Target, a phage protein from Flavobacteriaceae: MADTKHTTFKEITKDQISNWKKTKTGLRQIEVPVDGGEPAKFIICKPTRNLLPSITQYGKDENIEALNRLLVTNCVLGGDMLYMDDDSGDMAVYLAVLAEVGKLMQAKGVISKII

Starting binder, a 124-residue nanobody: QVQLVESGGGLVQTGDSLRLSCAASGRTFSRLVMGWFRQAPGKERELVAAISPSDGYTYYADFAKGRFTISRDNAKNMLYLRMSSLKPEDTAVYYCAAARRVRSLYLQGSSNYWGQGTQVTVSS

Backbone model:
Amino acid sequence: MADTKHTTFKEITKDQISNWKKTKTGLRQIEVPVDGGEPAKFIICKPTRNLLPSITQYGKDENIEALNRLLVTNCVLGGDMLYMDDDSGDMAVYLAVLAEVGKLMQAKGVISKII
Amino acid sequence: QVQLVESGGGLVQTGDSLRLSCAASGRTFSRLVMGWFRQAPGKERELVAAISPSDGYTYYADFAKGRFTISRDNAKNMLYLRMSSLKPEDTAVYYCAAARRVRSLYLQGSSNYWGQGTQVTVSS
């Protein structure tokens, strides 16, 4: 039932965002430009560590499609989802959303030195 | 090439329900984002609802949410719009539309496919 809701960004309620702030980590609102149109908008969250075994396995299998589907399913909480459709969506929007999710997985400012 | 033919329009009363159908020709229906637009006299054509081909994501205009349901049957090459709780403001010609990309559907791009339209008239 919850995963069959068809959400546009305009229909995400303040109560829903408030609930996500309590239950998810790394909440971000993102806006992706679309030529000639309104920006595509999404709410994303940080992947949880329990996804790591699947992320690792899909990476080893070089199964990028499965990896991306896993991240969209678990980390794109809602938004202008028509753009994310596998056939008719927008590749630039899809990749931008995944890049933003990827940024949430990365540590910032890591210093690494040879000793 | 895709050809689209709407049916199911007519005269109804306020509060009634109506189901519009759109039959598509061509083997590419299952890969197209589909939508319903409407145009009342003197108004611009506006998107009512859309449905994506692969993941089944939907969009509804504010006036349609809660009252209208878009669906598709890829096996039969059919698109549907079930309209309930109809109001006089819903009076318009309703068009079936298809595009390869969501952006093109939203912008009513020149490469979109359009049906001929079906009249829906809602009396008070």

The site centres on target residues M81 to G89, where a hydrophobic helical patch (M81, L82, Y83, M84) runs into an acidic loop (D85, D86, D87, S88). The target's K5 to E11 stretch and V34 to G37 loop flank it, and the binder engages mainly through CDR2 and CDR3. Numbering is sequential along each chain, without an antibody scheme. All structures and binding effects here are predictions, and none has been measured.

Round 1 makes the replacement D55N in CDR2, and predicted affinity increases. The aspartate forms a salt bridge with target R69 but also sits close to the like charge of target D85. Asparagine gives up both, while keeping a hydrogen bond from its backbone to D85 and another to the backbone of D86. Binder Y57 also gains contact with target T7. Relieving repulsion beside the acidic loop seems to be worth more than the salt bridge. N55 enters the working design, the baseline for each new round.

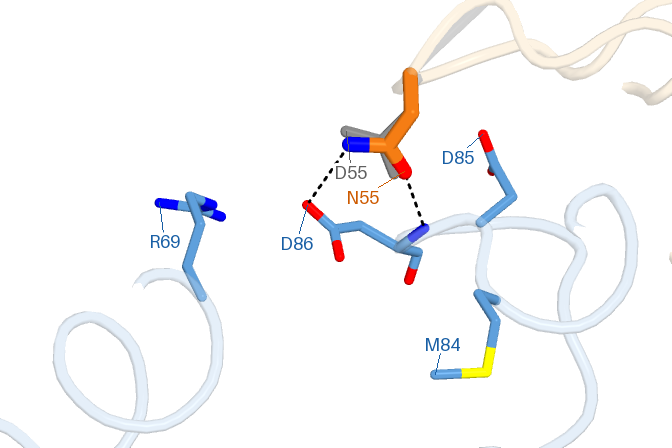
D55N beside target R69, M84, D85 and D86, with the old side chain in gray, the new one in orange and target residues in blue. Throughout, dashed lines are the polar contacts of just the one model drawn; a bond that most other predictions lack is treated as absent in the text.

Round 2 combines Y59T in CDR2 with V102I and Y106F in CDR3. Predicted affinity decreases. T59 still meets target L82 but no longer reaches T8, and I102 keeps its backbone hydrogen bond to target S88 while losing the packing there. F106 covers target L82 and Y83 as the tyrosine does. A new hydrogen bond from binder S54 to target D87 does not make up the difference, and all three replacements are dropped.

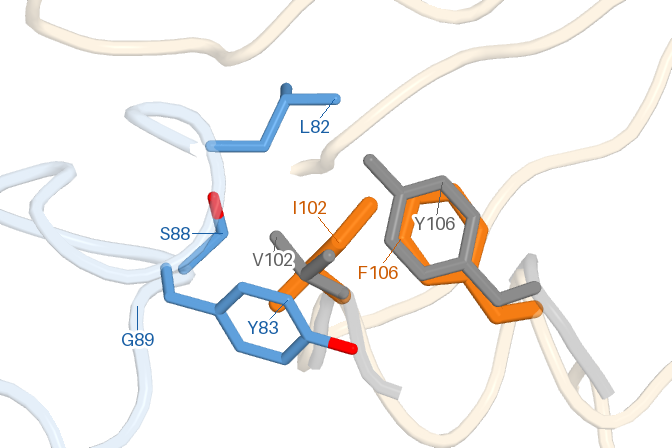
V102I and Y106F near target L82, Y83, S88 and G89.

With A50S, P53Y and Y57S in round 3, predicted affinity decreases sharply, and the binder cannot be placed reliably. In the working design, A50 grazes target L82, P53 rests against D85 and S88, and Y57 spreads over T7, M81, L82, M84 and D85. Serine could hardly replace that broad aromatic surface, and tyrosine at 53 may crowd the loop, but the effects cannot be separated.

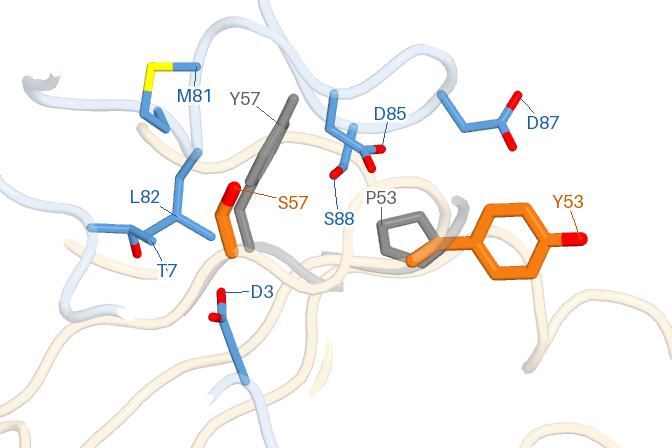
Y57S and P53Y with target D3, T7, M81, L82, D85, D87 and S88.

Round 4 pairs S54I with Y106R, for a large decrease in predicted affinity. No dependable binding mode emerges. S54 normally lies against target D86 and D87, with its backbone bonded to D85, and Y106 covers target L82 and Y83. The pair would put a branched hydrocarbon beside carboxylates and a charge on a hydrophobic patch, either of which could be costly. Neither is kept.

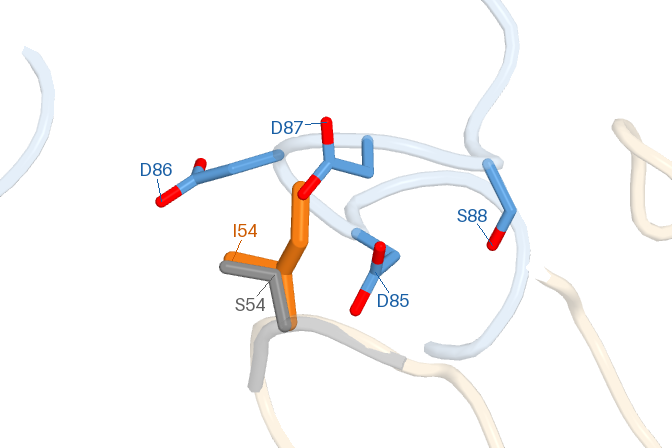
S54I, laid onto the earlier design's pose, beside target D85, D86, D87 and S88.

Y59F, alone in round 5, leaves predicted affinity essentially unchanged. Phenylalanine contacts target T8 and L82 just as tyrosine does, so the hydroxyl appears dispensable here. Binder Y57 loses its contact with target T7, and binder T58 a hydrogen bond to the same residue, at no evident cost. The working design retains Y59.

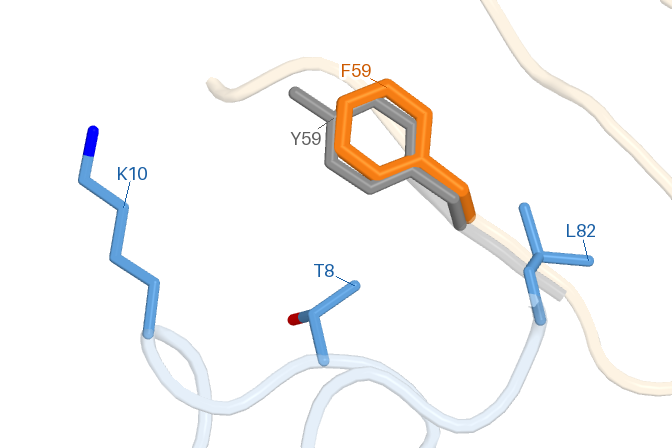
Y59F next to target T8, K10 and L82.

Round 6 brings S52T in CDR2 and R103K in CDR3, and predicted affinity increases. Threonine preserves the serine's hydrogen bond to target D85 and adds contact with L82, plausibly through its extra methyl group. R103 lies against target V34 and D35, whereas lysine stays on V34 and hydrogen-bonds to the D35 backbone. Binder T58 loses one hydrogen bond to target T7. Either replacement could supply the gain, and both are carried forward.

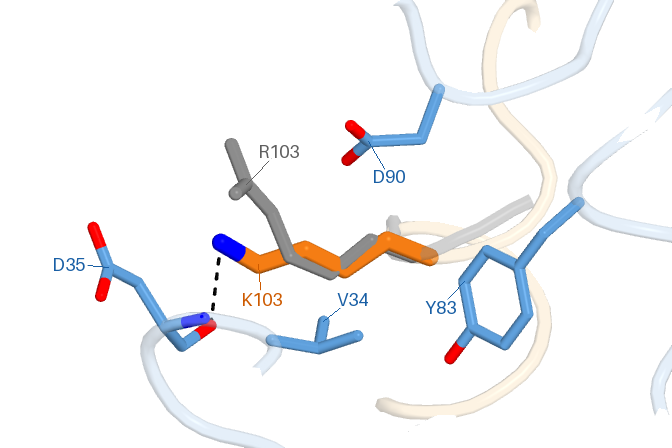
R103K among target V34, D35, Y83 and D90.

Round 7 tries Y106F by itself. Predicted affinity decreases. Both rings sit against target L82 and Y83, so the contacts do not explain the loss, although the only chemical difference is the hydroxyl. This replacement may also account for some of the decline in round 2. Y106 stays.

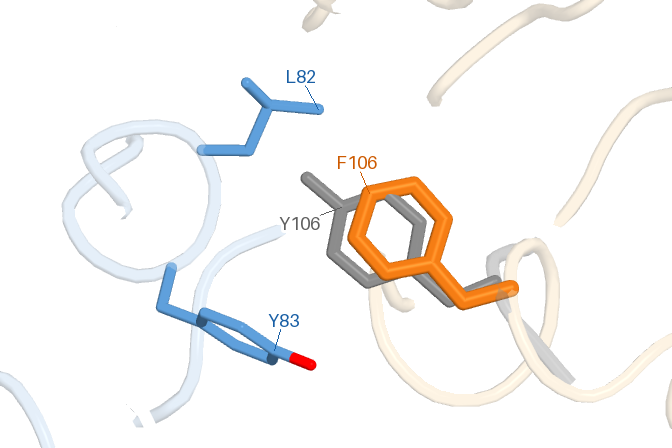
Y106F against target L82 and Y83.

Predicted affinity holds about level in round 8, with S54R. Arginine keeps the serine's contacts with target D85, D86 and D87 and adds a salt bridge to D87. However, binder R31 loses its own salt bridge to that aspartate. One arginine seems simply to take over from another, and S54 remains in the working design.

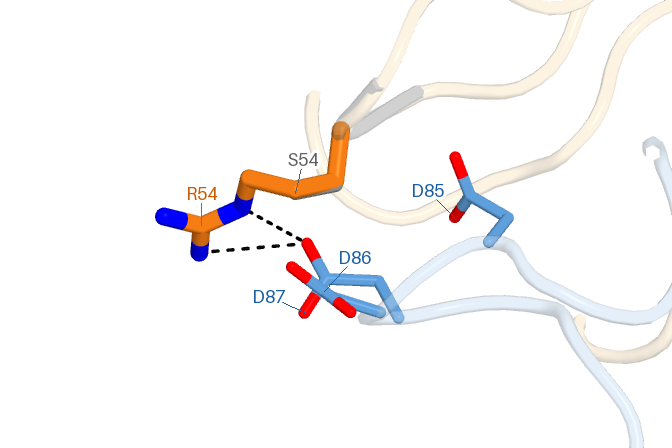
S54R along target D85, D86 and D87.

In round 9 the replacements are N55S, T58V and R101N, and predicted affinity decreases. S55 keeps its backbone hydrogen bond to target D85 but loses the asparagine's packing there and the bond to the D86 backbone. V58 lacks the backbone hydrogen bond that T58 makes to target T7. Position 101, in CDR3, only skims the target with either side chain. The lost CDR2 bonds are a plausible cause, though not an isolated one, and the set is discarded.

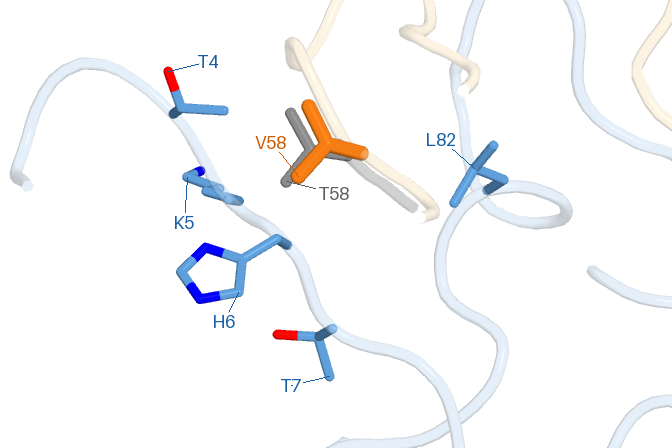
T58V near target T4, K5, H6, T7 and L82.

T52R, S54Y and V102T make up round 10. Predicted affinity decreases steeply, with no trustworthy model of the complex. T52 ordinarily fits against target L82 and D85, where arginine may lack room, and tyrosine adds further bulk at 54 beside the acidic loop. Threonine at 102 matches valine's shape but would bring a hydroxyl to target L82 and Y83. Any of these could contribute, and none is retained.

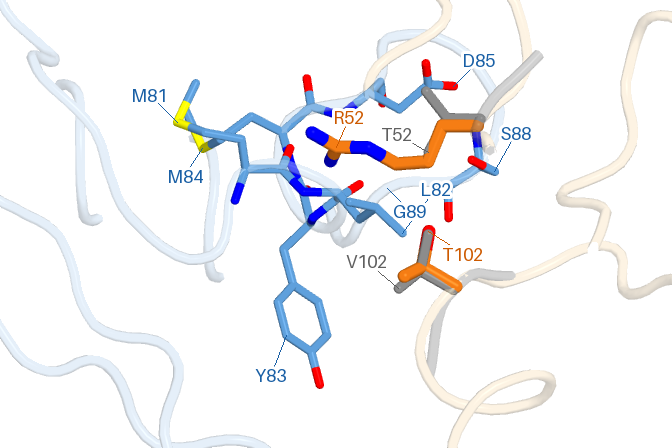
T52R and V102T, laid onto the earlier design's pose, with target M81, L82, Y83, M84, D85, S88 and G89.

Round 11 introduces S54K and Y57D, and predicted affinity decreases. D57 loses the tyrosine's hold on target M81, L82 and M84 and sets a negative charge beside D85. The backbone hydrogen bond from position 54 moves from target D85 to D87, and the whole binder shifts. Binder T52 leaves target L82 and picks up D87, while A50 moves onto L82. The binder also loses the R31 salt bridge to D87 and the V33 contact with S88. Since arginine is tolerated at 54, Y57D is the likelier cause. Both are set aside.

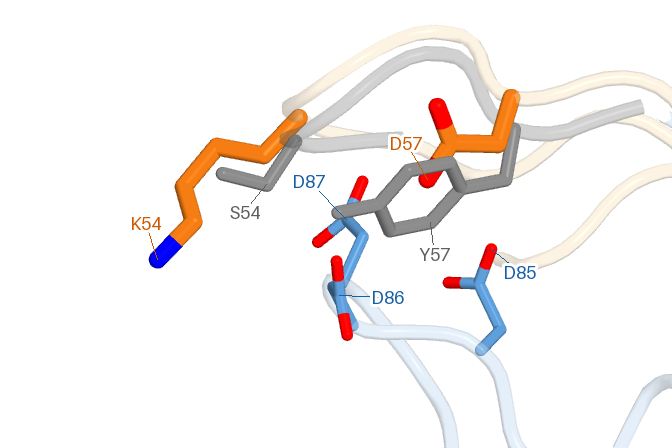
Y57D and S54K near target D85, D86 and D87, with the old binder laid onto the new pose.

Round 12 tests G56A, T58R and K103L. The decrease in predicted affinity is large, and the binder's placement becomes uncertain. G56 has little contact with the target, but glycine may allow a CDR2 turn that alanine strains. T58 bonds to target T7 through its backbone, so arginine's effect is hard to judge. Leucine could not reproduce a lysine amine's hydrogen bond to the target D35 backbone. The working design stays as it is.

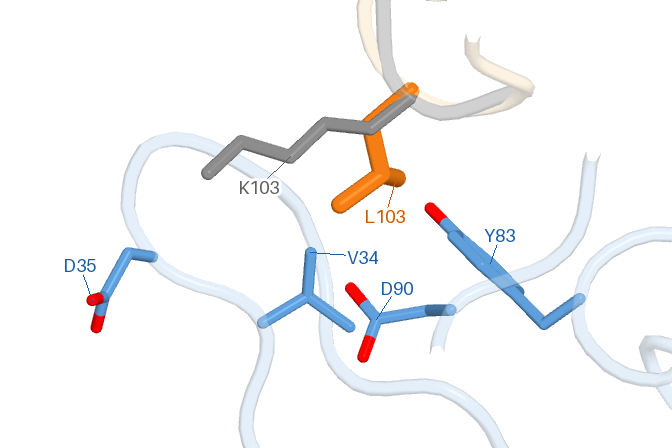
K103L, laid onto the earlier design's pose, among target V34, D35, Y83 and D90.

For N55Y, R101K and Y106T in round 13, predicted affinity shows no clear change. Y55 lies across target R69, D85 and D86 and hydrogen-bonds to both aspartates. K101 bonds to the backbone of target D87 and rests on S88, while T106 gives up most of the tyrosine's contact with L82 and Y83. Binder K103 swaps its bond to the target D35 backbone for a salt bridge with D90. Gains and losses may be cancelling, so no single replacement is shown to be neutral, and none is adopted.

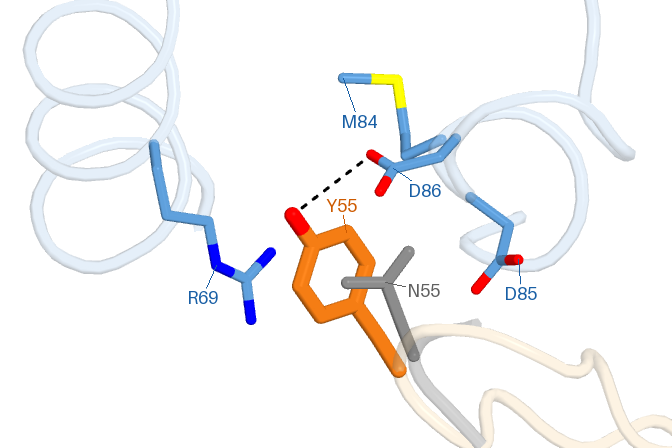
N55Y beside target R69, M84, D85 and D86.

Round 14 makes the single replacement Y106N, which decreases predicted affinity. Asparagine forms a hydrogen bond to target Y83 but loses the ring's packing against L82 and Y83. Binder K103 also lets go of the target D35 backbone. One polar contact appears to be a poor exchange for covering this patch, so the tyrosine is kept.

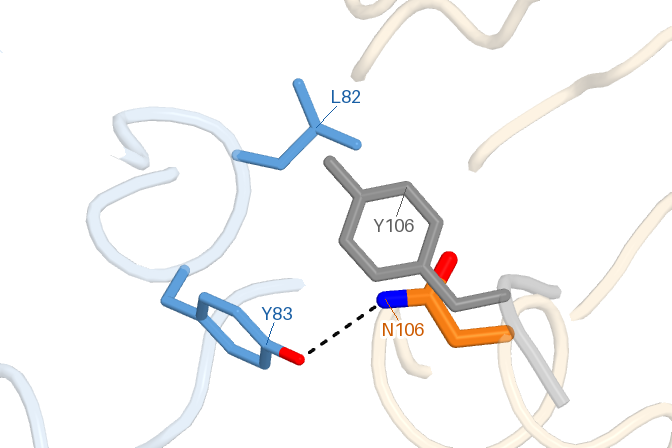
Y106N by target L82 and Y83.

Y59H, K103E and Y106F come together in round 15, and predicted affinity decreases markedly. The complex can no longer be modelled with confidence. Glutamate would replace a hydrogen-bond donor with a negative charge near target D35 and D90, and histidine would offer a more polar ring to T8 and L82. Y106F is already unfavorable alone, and the other two probably deepen the loss. All three are rejected.

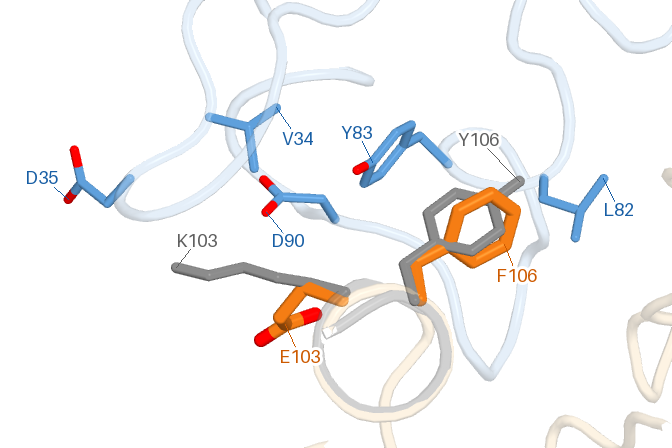
K103E and Y106F, laid onto the earlier design's pose, with target V34, D35, L82, Y83 and D90.

In round 16, R101S decreases predicted affinity. Arginine only brushes target D87, S88 and G89, and serine brushes S88 alone, so direct contacts explain little. A positive charge near the acidic loop may help at a distance. That would fit the decline in the set containing R101N and the level result in the set containing R101K. R101 stays.

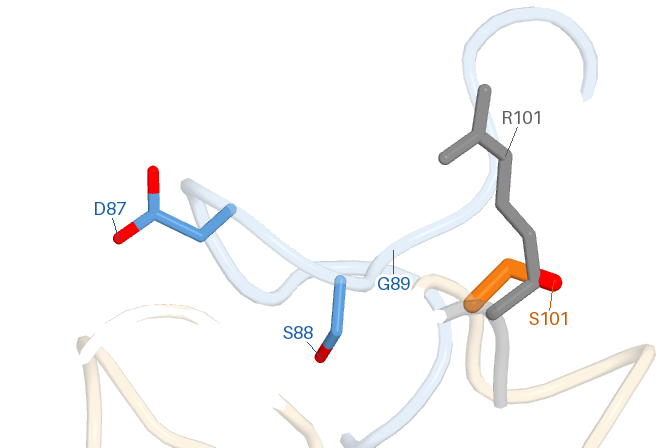
R101S near target D87, S88 and G89.

Round 17 changes three CDR2 positions with P53G, T58Y and Y59M. Predicted affinity increases. Glycine gives up most of the proline's contact with target D85 and S88, Y58 preserves the backbone hydrogen bond to T7, and M59 holds L82 without reaching T8. Binder S54 gains a hydrogen bond to target D87 while losing its backbone bond to D85 and its contact with D86. The contacts offer no obvious reason for the gain, though a more flexible loop may settle better. All three join the working design.

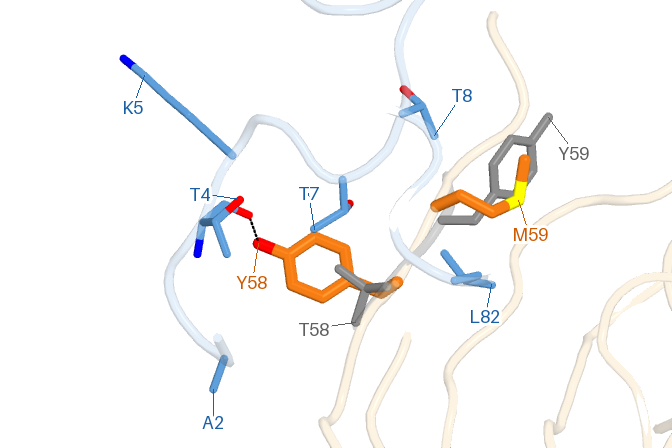
T58Y and Y59M with target A2, T4, K5, T7, T8 and L82.

With V102N, K103R and L107N in round 18, predicted affinity decreases substantially. N102 adds hydrogen bonds to target S88 and the L82 backbone but loses Y83, as does binder Y106. R103 no longer holds target V34 or D35, N107 leaves G36, and binder R101 loses a bond to the D87 backbone. Binder S54 regains its backbone bond to target D85. The added hydrogen bonds apparently cannot offset the loosening of CDR3, and the replacements are dropped.

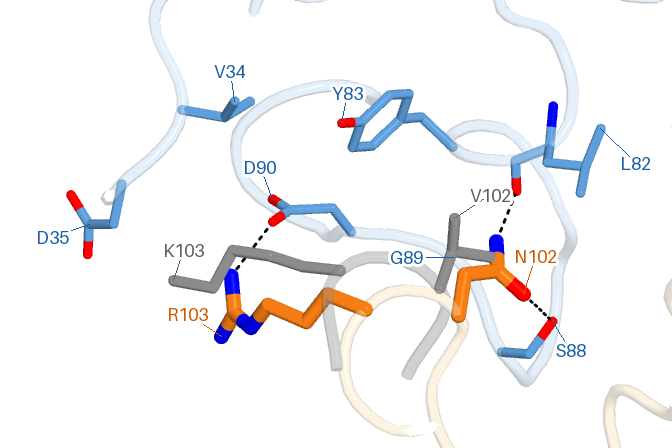
V102N and K103R among target V34, D35, L82, Y83, S88, G89 and D90.

Round 19 applies G53N, S54P and G56P. Predicted affinity decreases greatly, and no credible bound arrangement is found. Both glycines have only slight contact with target D85, while S54 hydrogen-bonds to D87. Proline would remove the serine's hydroxyl and backbone NH, and two prolines could distort the CDR2 turn. None of the three is kept.

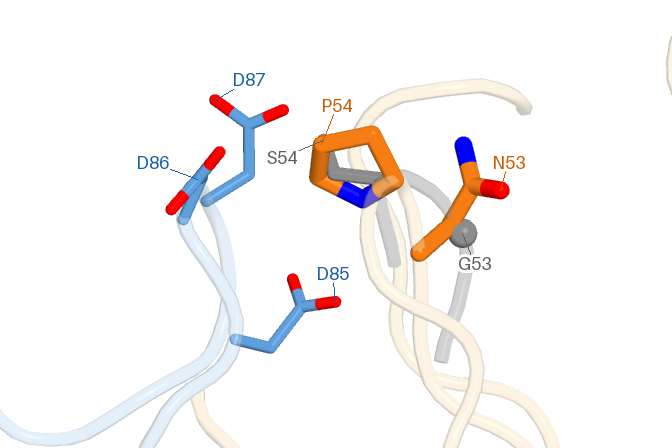
S54P and G53N, laid onto the earlier design's pose, beside target D85, D86 and D87.

The best design is the one from round 17, carrying S52T, P53G, D55N, T58Y, Y59M and R103K. Its predicted affinity is far above that of the starting binder, and its interface is modelled with confidence.

Final sequence: QVQLVESGGGLVQTGDSLRLSCAASGRTFSRLVMGWFRQAPGKERELVAAITGSNGYYMYADFAKGRFTISRDNAKNMLYLRMSSLKPEDTAVYYCAAARRVKSLYLQGSSNYWGQGTQVTVSS

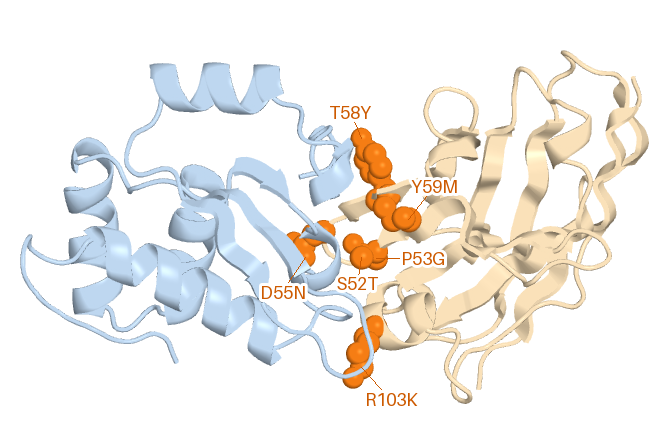
The final complex, with the target in pale blue, the binder in pale orange and side chains that differ from the start as orange spheres.

Against this target, the predictions favor covering the hydrophobic patch around L82 and Y83 while meeting the acidic loop with neutral hydrogen-bonding groups. On the binder, the patch is served by an aromatic at 57, valine at 102, tyrosine at 106 and a sizeable hydrophobic side chain at 59. The loop is served by threonine at 52, serine at 54 and asparagine at 55, with a positive charge nearby at 101. Lysine at 103 and leucine at 107 hold the target's V34 to G36 edge, and backbone hydrogen bonds from 58 to T7 and from 102 to S88 are worth preserving.

The predictions disfavor acidic side chains near target D85, and phenylalanine or asparagine at binder position 106. On evidence from combined replacements only, they also argue against a negative charge at 103, polar residues at 102, bulk at 52 or 53, and prolines at 54 and 56. An added salt bridge or hydrogen bond does not by itself increase predicted affinity when it displaces another or comes at the cost of packing.